Nanobody mutants against a GntR-type domain from Paenalcaligenes hominis

The target is an HTH GntR-type domain-containing protein from Paenalcaligenes hominis, possibly just one domain of it. The binder is a 121-residue nanobody.

Target sequence: MTTSSSTPRRADYALGLLNELLAQTPVGDKLKPERELAAEFGVSRRVIRDALDQLESQGRIVRTPGRGTVVQDHPSLQGSLRALGGSPPPITPSSRR

Starting nanobody: QVQLVESGGGLVQAGGSLRLSCAASGRSIRGAISGWFRQAPGKEREFVAVVYGLLGDADYAHSVKGRFTISRDNAKNTVYLQMNSLKPEDTAVYYCAVSYLGDSDDWDTYWGQGTQVTVSS

Predicted structure:
Amino acid sequence: MTTSSSTPRRADYALGLLNELLAQTPVGDKLKPERELAAEFGVSRRVIRDALDQLESQGRIVRTPGRGTVVQDHPSLQGSLRALGGSPPPITPSSRR
Amino acid sequence: QVQLVESGGGLVQAGGSLRLSCAASGRSIRGAISGWFRQAPGKEREFVAVVYGLLGDADYAHSVKGRFTISRDNAKNTVYLQMNSLKPEDTAVYYCAVSYLGDSDDWDTYWGQGTQVTVSS
């Protein structure tokens, strides 16, 4: 195991959050704007934007001027961050040595 | 500015139960990584429980699994630790922690002040 393999990278966690959100959102429906998602999840707008950009590059959402961000059908989506194979997230006083 | 305030600690007989609360202010805990740690005198702070993701997946330290339950209420922005079947070895100061995704490669982690739990025989 690599030195940081037991701790999820922040990009992977953010992507997992959005994948869980997509699993709860009907195909064809719109996601909330970036500012609202960031406020709701308690994360920065940059984190949400980066994750949305990745989902768009994978075809899991579509952004269209005037229509916002629309969920696409993606059969491999799943709702649990645990299914990403990570160890428990990194909340420790000494995190790493 | 994020602040975490723990409550619910106290003195309890072995076999009893307590519910700890951690009220967060400043930022939503939905999607954040929220957890409980504890520190007994002369020992290092140790992991107890964590809840994460939108679905609220949880993990526990081996020593508390089956007895403790972590949960959260996003509407109240509060994390809970339900402690059942308490034992004297559960005696410690319990700390709440919340980690947020920041703009850097590091997590933004905040800690509460701690609440004392004392389990008598």
């Amino acid at each position: 195991m690599t030195t940081s393999s037991s701790t999820p990278r922040r990009a992977d966690y953010a992507l997992g959050l959005l994948n869980e959100l997509l699993a709860q959102t009907p195909v064809g429906d719109k996601l909330k704007p970036e500012r609202e998602l960031a406020a709701e999840f308690g994360v920065s707008r940059r984190v949400i934007r980066d994750a949305l950009d990745q989902l768009e590059s994978q075809g899991r959402i579509v952004r269209t001027p005037g229509r916002g961000t629309v969920v696409q059908d993606h059969p491999s989506l799943q709702g649990s961050l645990r299914a990403l194979g990570g160890s428990p997230p990194p909340i420790t006083p000494s995190s790493r040595r | 500015q994020v602040q975490l305030v723990e409550s619910g600690g106290g003195l309890v007989q072995a076999g009893g139960s307590l519910r700890l609360s951690c009220a967060a202010s400043g930022r939503s805990i939905r999607g954040a990584i929220s957890g409980w740690f504890r520190q007994a005198p002369g020992k290092e702070r140790e992991f107890v429980a964590v809840v994460y993701g939108l679905l609220g997946d949880a993990d526990y330290a081996h020593s508390v699994k089956g007895r403790f339950t972590i949960s959260r209420d996003n509407a109240k922005n509060t994390v809970y630790l339900q402690m059942n079947s308490l034992k004297p070895e559960d005696t410690a100061v319990y700390y709440c922690a919340v980690s947020y995704l920041g703009d850097s490669d590091d997590w933004d982690t905040y800690w509460g002040q701690g609440t004392q739990v004392t389990v008598s025989s």

The site spans helical target residues, including Arg10, Tyr13, Leu17, Glu20, Glu40 and Phe41, and loop residues such as Gly42 to Ser44. Numbering is sequential along each chain, with no antibody scheme. All structures and binding effects are a model's predictions, not measurements. Every mutation is in the nanobody, and each mutant is built on and compared with the baseline, the best design so far.

The first mutant combines p.Leu55Asn and p.Tyr100Phe. Leu55 in CDR2 lies against target Glu20 and Ser80, while Tyr100 in CDR3 grazes target Gly42. The pair is a large predicted gain for binding and becomes the baseline. Asn55 keeps the backbone hydrogen bond to target Glu20 and adds bonds to target Gln24 and the Gly79 backbone. Phe100 remains peripheral, and binder Gly31 and Ala32 gain backbone bonds to target Phe41 and Tyr13, respectively. An amide plausibly suits this polar patch better than leucine, though neither mutation is tested alone.

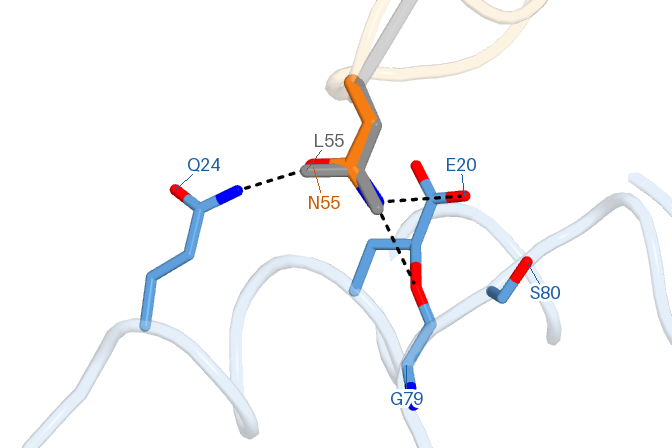
Close-up of p.Leu55Asn with target Glu20, Gln24, Gly79 and Ser80, showing the old side chain in gray, the new one in orange and target residues in blue. Dashes in these pictures mark polar contacts in a single prediction; some don't hold up in repeat predictions, and the text doesn't count them.

Next come p.Ser28Asn, p.Ala97Trp and p.Ser99Ala. Ser28 in CDR1 hydrogen-bonds to the target Glu40 backbone, and Ala97 and Ser99 in CDR3 brush target Ile91. Binding rises, per model, and all three mutations join the baseline. Asn28 keeps the bond and also rests against Glu40, which may help. Trp97 and Ala99 make no lasting contact with the target, so any contribution from them is presumably indirect.

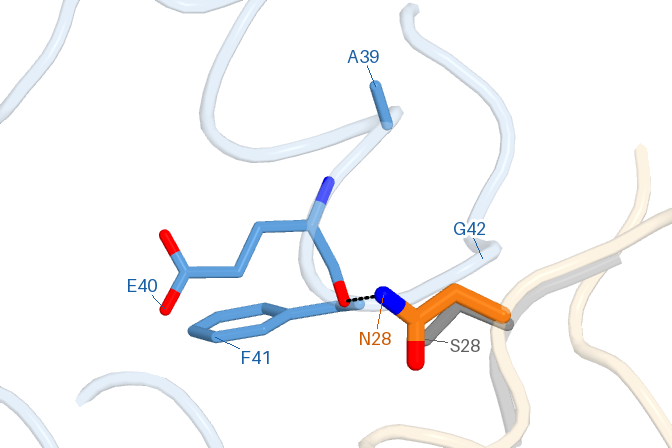
Close-up of p.Ser28Asn with target Ala39, Glu40, Phe41 and Gly42.

Another mutant pairs p.Asn28Asp with p.Asp106Arg. Asn28 sits against target Glu40, and the backbone of Asp106 in CDR3 bonds to target Arg10. The model reports greatly impaired binding, with no reliable placement of the nanobody. Both mutations put a charge beside a like charge, so repulsion is a reasonable guess. Aspartate also lacks the amide that can donate a hydrogen bond to a backbone carbonyl.

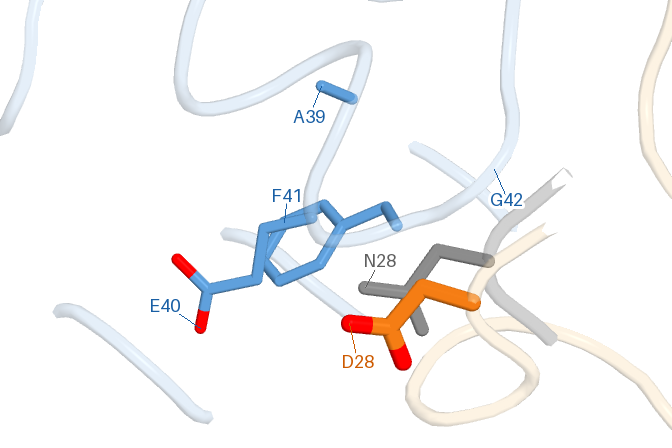
Close-up of p.Asn28Asp with target Ala39 through Gly42.

The mutations p.Ala58Ser and p.Gly102Ala alter residues that bond through their backbones, Ala58 in CDR2 to target Arg82 and Gly102 in CDR3 to target Arg10 and Ser44. Honestly, this mutant looks like a big step backward in the prediction. Ser58 loses its contact, Ala102 holds only Arg10, and binder Leu101 also lets go of Ser44. Glycine may permit a loop shape that even a methyl group disturbs.

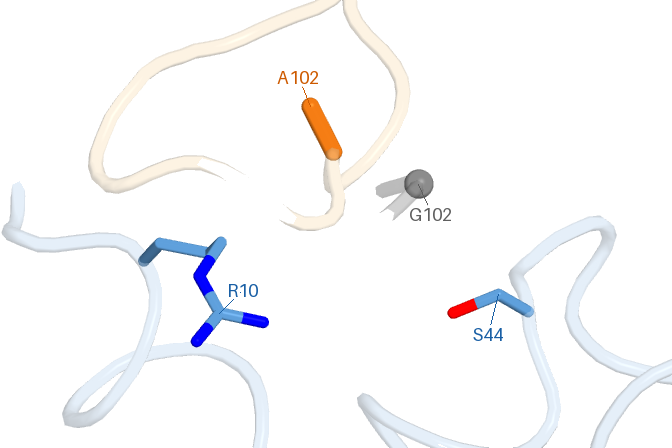
Close-up of p.Gly102Ala with target Arg10 and Ser44.

In the p.Gly53Phe and p.Asp105Ala mutant, the original residues again make backbone bonds, Gly53 in CDR2 to target Tyr13 and Asp105 in CDR3 to target Arg10. The combination is a large predicted loss for binding. Ala105 keeps its bond, but Phe53 is off the target, and binder Leu54 and Asn55 lose their bonds to target Glu20 and Gln24. The bulky ring probably displaces CDR2.

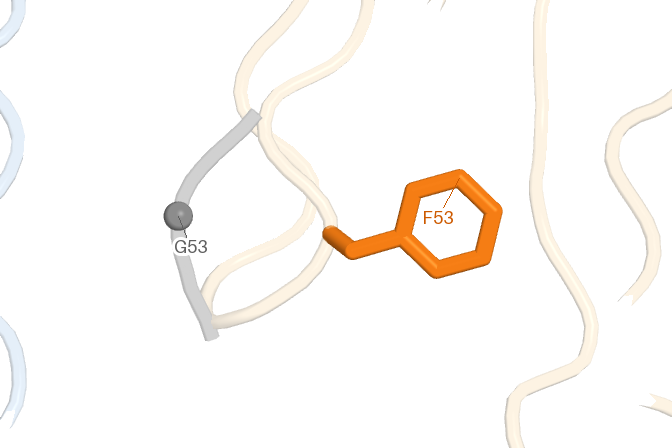
Close-up of p.Gly53Phe, with the old binder laid onto the new pose and no target residue close enough to draw.

The next pair is p.Arg27Tyr and p.Tyr52Lys. Arg27 in CDR1 bonds to the target Gly42 backbone, and Tyr52 in CDR2 lies against target Tyr13 and Leu81. Modelled binding drops sharply. Tyr27 still touches Gly42 but makes no hydrogen bond, and Lys52 reaches Tyr13 but not Leu81. A thin, charged chain is probably a poor substitute for a ring on this hydrophobic surface.

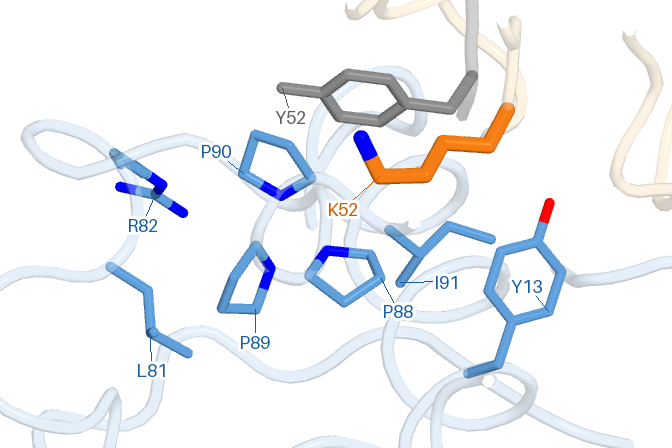
Close-up of p.Tyr52Lys with target Tyr13, Leu81, Arg82 and Pro88 through Ile91.

With p.Leu101Trp and p.Asp103Trp, both mutations fall in CDR3. Leu101 nestles among target Arg10, Tyr13, Ala14, Val43 and Val47, while Asp103 hydrogen-bonds to target Ser44 and, through its backbone, Arg46. The model's output is severely impaired binding, and it finds no dependable pose. Tryptophan may be too large for the leucine's pocket, and at 103 it removes a small polar partner for Ser44.

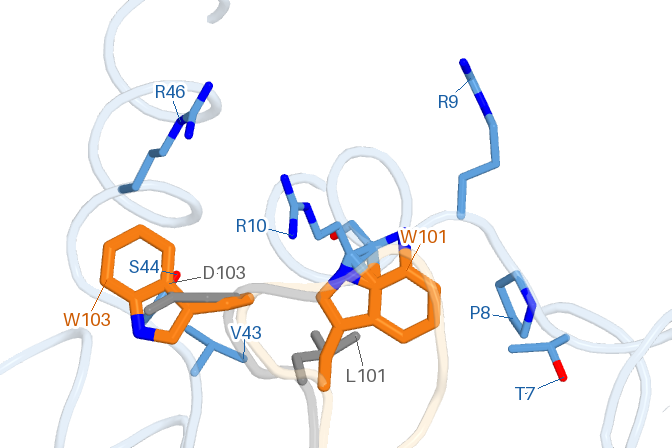
Close-up of p.Leu101Trp and p.Asp103Trp with target Arg10, Val43, Ser44 and Arg46.

A triple mutant carries p.Arg30Asn, p.Tyr52Ser and p.Phe100Trp. Arg30 in CDR1 forms a salt bridge with target Glu40 and leans on Phe41, Tyr52 covers target Tyr13 and Leu81, and Phe100 skims target Arg10 and Gly42. As modelled, this looks like a major step backward, with the complex left uncertain. Losing both a charge pair and an aromatic contact could explain it, but the three effects cannot be separated.

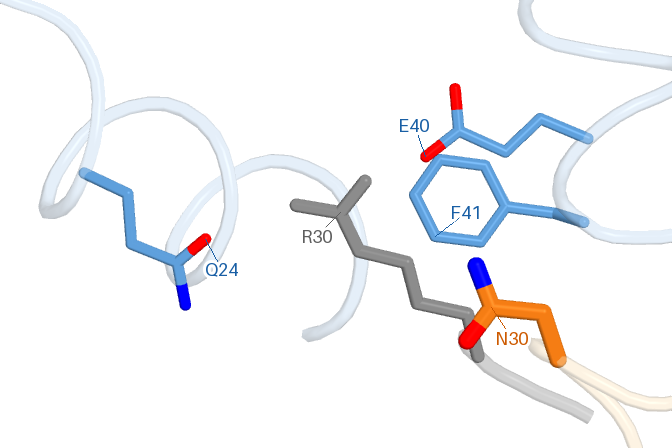
Close-up of p.Arg30Asn with target Gln24, Glu40 and Phe41.

Next, p.Asp57Asn accompanies two reversions, p.Trp97Ala and p.Phe100Tyr. Asp57 in CDR2 forms a salt bridge with target Arg82 but also lies near the negative target Glu20. Trp97 has no stable target contact, and Phe100 only light ones. The set is a predicted loss for binding. The pose shifts, Asn57 disengages, and binder Leu54 loses its contact with target Leu21 and its backbone bond to Glu20. The salt bridge may be worth more than the nearby repulsion costs, although the reversions could also be responsible.

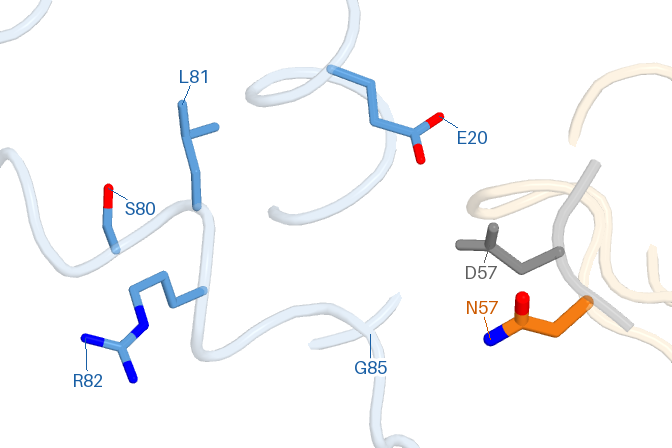
Close-up of p.Asp57Asn with target Glu20, Ser80, Leu81 and Arg82.

The following mutant has p.Gly31Thr, p.Leu101Val and p.Asp105Ser. Gly31 in CDR1 bonds backbone to backbone with target Phe41, Leu101 fills its pocket, and the Asp105 backbone holds target Arg10. Binding falls steeply, per model. Thr31 adds contacts with target Tyr13 and Leu17, but binder Asn28 comes away from target Glu40. Val101 no longer reaches target Ala14 or Val47, and Ser105 only grazes Arg10. An underfilled pocket and a nudged CDR1 may outweigh the new contacts.

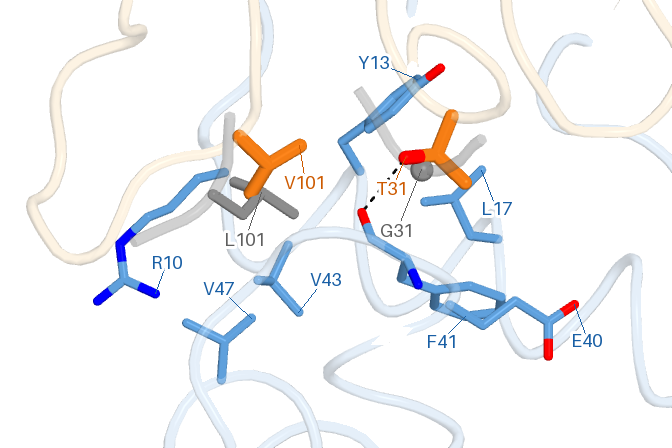
Close-up of p.Leu101Val and p.Gly31Thr with target Arg10, Tyr13, Leu17, Phe41, Val43 and Val47.

In another mutant, p.Gly31Ala joins p.Leu54Gln. Gly31 bonds to target Phe41, and Leu54 in CDR2 sits among target Leu17, Glu20, Leu21 and Phe41. The model gives heavily impaired binding and cannot settle on a pose. Glutamine brings a polar amide to a mostly greasy patch, which is probably costly, and the methyl at 31 may compound it.

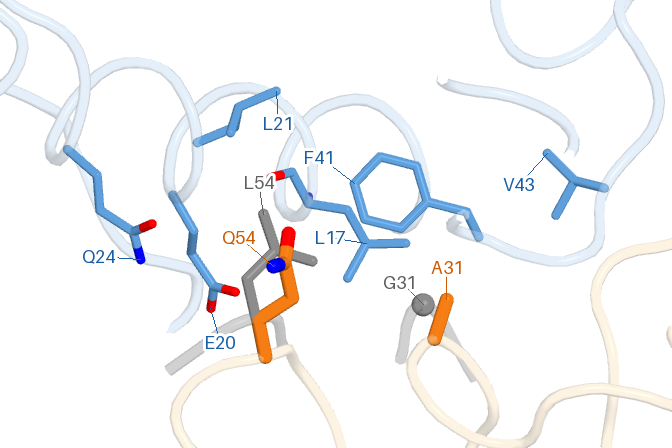
Close-up of p.Leu54Gln and p.Gly31Ala with target Leu17, Glu20, Leu21 and Phe41.

Then p.Gly31Thr returns with p.Leu101Ala, again changing the backbone partner of target Phe41 and the leucine beside target Val43 and Val47. Honestly, the prediction looks like a long step backward, with no trustworthy arrangement of the chains. Since Thr31 still docks alongside Val101, the further shortening to alanine is a likely factor, though those mutants also differ at 105.

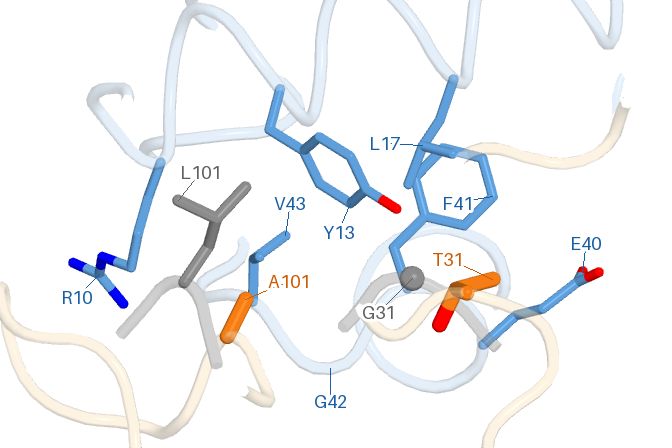
Close-up of p.Leu101Ala and p.Gly31Thr with target Arg10, Tyr13, Leu17, Phe41 and Val43.

The pair p.Leu54Asp and p.Asp105Asn changes the leucine against target Leu17 and Leu21 and a backbone partner of target Arg10. It is a heavy computed loss for binding. Asp54 keeps the backbone bond to target Glu20 but gives up the hydrophobic contacts and sets a negative charge beside that glutamate, a likely penalty. Asn105 retains only a faint contact with Arg10, and binder Asn55 loses target Gln24.

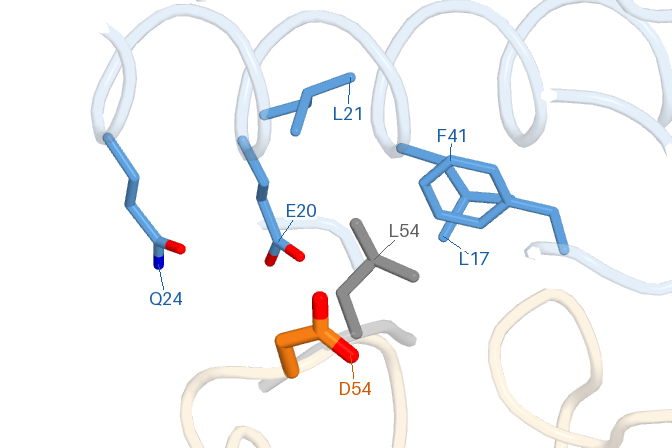
Close-up of p.Leu54Asp with target Leu17, Glu20, Leu21, Gln24 and Phe41.

Next are p.Gly31Ile, p.Tyr52Val and p.Asp57Thr, at residues that engage target Phe41, Tyr13 with Leu81, and Arg82, respectively. Predicted binding drops a long way, and no convincing pose emerges. Added bulk at 31, a missing ring at 52 and a missing charge at 57 are all plausible causes. Valine's hydrophobicity does not rescue this combination.

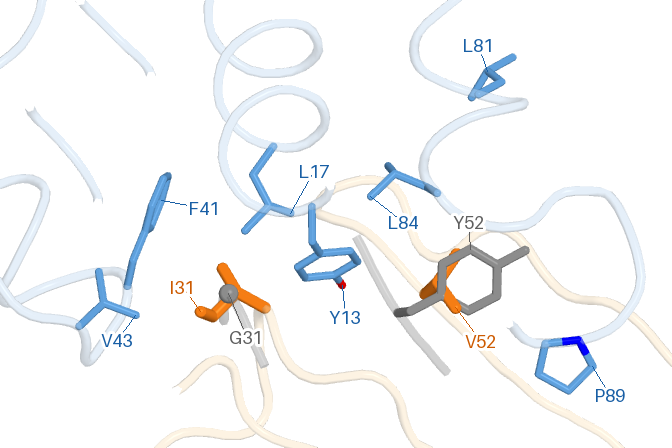
Close-up of p.Gly31Ile and p.Tyr52Val with target Tyr13, Leu17, Phe41 and Leu81.

Another triple combines p.Leu54Pro, p.Asp59Glu and p.Ser104Arg. Leu54 occupies its hydrophobic patch, Asp59 in CDR2 forms a salt bridge with target Arg82, and the backbone of Ser104 in CDR3 bonds to target Arg10. The model returns strongly impaired binding. Pro54 touches target Tyr13, Gly16 and Leu17 but loses Leu21, Phe41 and the bond to Glu20, perhaps because proline is short and has no backbone NH. Glu59 loses the salt bridge despite keeping the charge, suggesting that geometry matters. Arg104 retains its bond.

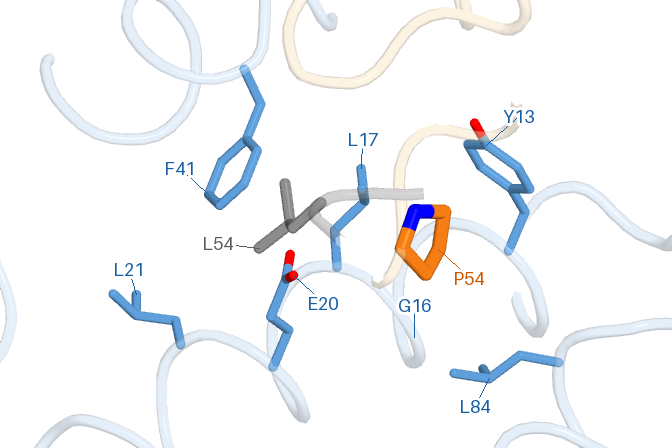
Close-up of p.Leu54Pro with target Tyr13, Gly16, Leu17, Glu20, Leu21 and Phe41.

The mutations p.Asn28Thr, p.Tyr52Glu and p.Trp107Phe come together. Asn28 bonds to target Glu40, Tyr52 meets target Tyr13 and Leu81, and Trp107 in CDR3 spreads across target Thr7, Pro8, Arg10 and Tyr13. In the model this looks like a serious step backward, with the docking unresolved. Glutamate probably suits the hydrophobic surface poorly, and phenylalanine offers less area than tryptophan.

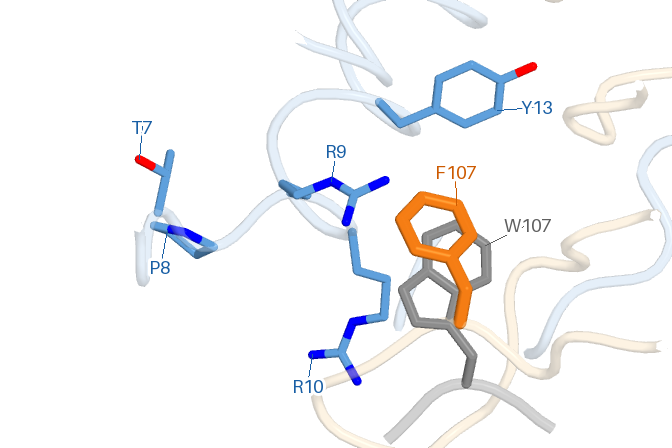
Close-up of p.Trp107Phe with target Thr7, Pro8, Arg9, Arg10 and Tyr13.

The p.Trp97Val and p.Asp103Gln mutant changes one residue without a persistent target contact and one that holds target Ser44 and Arg46. It is a large predicted loss for binding. Val97 gains contact with target Ile91, but Gln103 merely rests against Ser44 and loses its hydrogen bonds. Binder Gly31 and Ala32 also lose their bonds to target Phe41 and Tyr13. The short carboxylate probably fits here better than a longer, neutral amide.

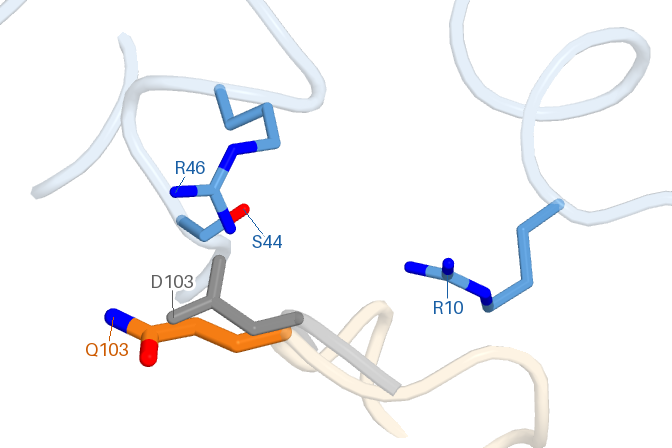
Close-up of p.Asp103Gln with target Arg10, Ser44 and Arg46.

The best design overall is the second mutant, carrying p.Ser28Asn, p.Leu55Asn, p.Ala97Trp, p.Ser99Ala and p.Tyr100Phe. It is predicted to bind far better than the starting nanobody, and its modelled interface is confident.

Final nanobody: QVQLVESGGGLVQAGGSLRLSCAASGRNIRGAISGWFRQAPGKEREFVAVVYGLNGDADYAHSVKGRFTISRDNAKNTVYLQMNSLKPEDTAVYYCWVAFLGDSDDWDTYWGQGTQVTVSS

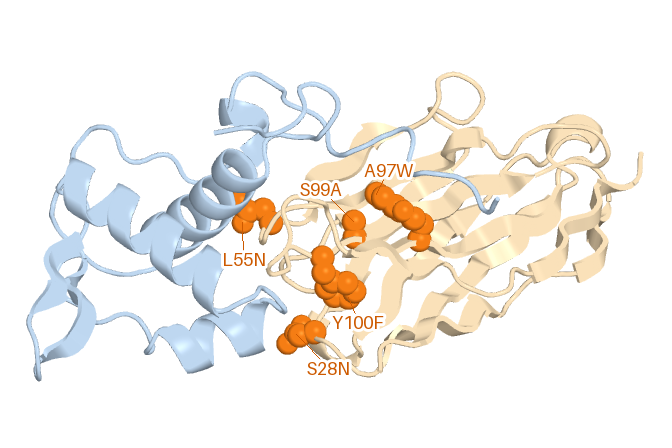
The whole final complex, with the target in pale blue, the binder in pale orange and side chains that differ from the start as orange spheres.

The predictions favor a hydrophobic center, though every inference comes from combined mutations. Binder Leu54 covers target Leu17, Leu21 and Phe41, and binder Leu101 fills the pocket by target Ala14, Val43 and Val47. Binder Tyr52 and Trp107 supply large aromatic surfaces against target Tyr13. Glycines at binder 31, 53 and 102 appear to let the loops approach closely enough for backbone hydrogen bonds.

Around that center, the predictions favor matched polar groups: binder Asn28 and Arg30 for target Glu40, Arg27 for the target Gly42 backbone, Asn55 for target Gln24, Asp57 and Asp59 for target Arg82, and Asp103 for target Ser44 and Arg46. They also favor keeping the CDR3 backbone wrapped around target Arg10. They argue against enlarging the glycines, resizing Leu101, making position 54 polar or proline, removing the ring at 52, and adding like charges beside target Glu20, Glu40 or Arg10.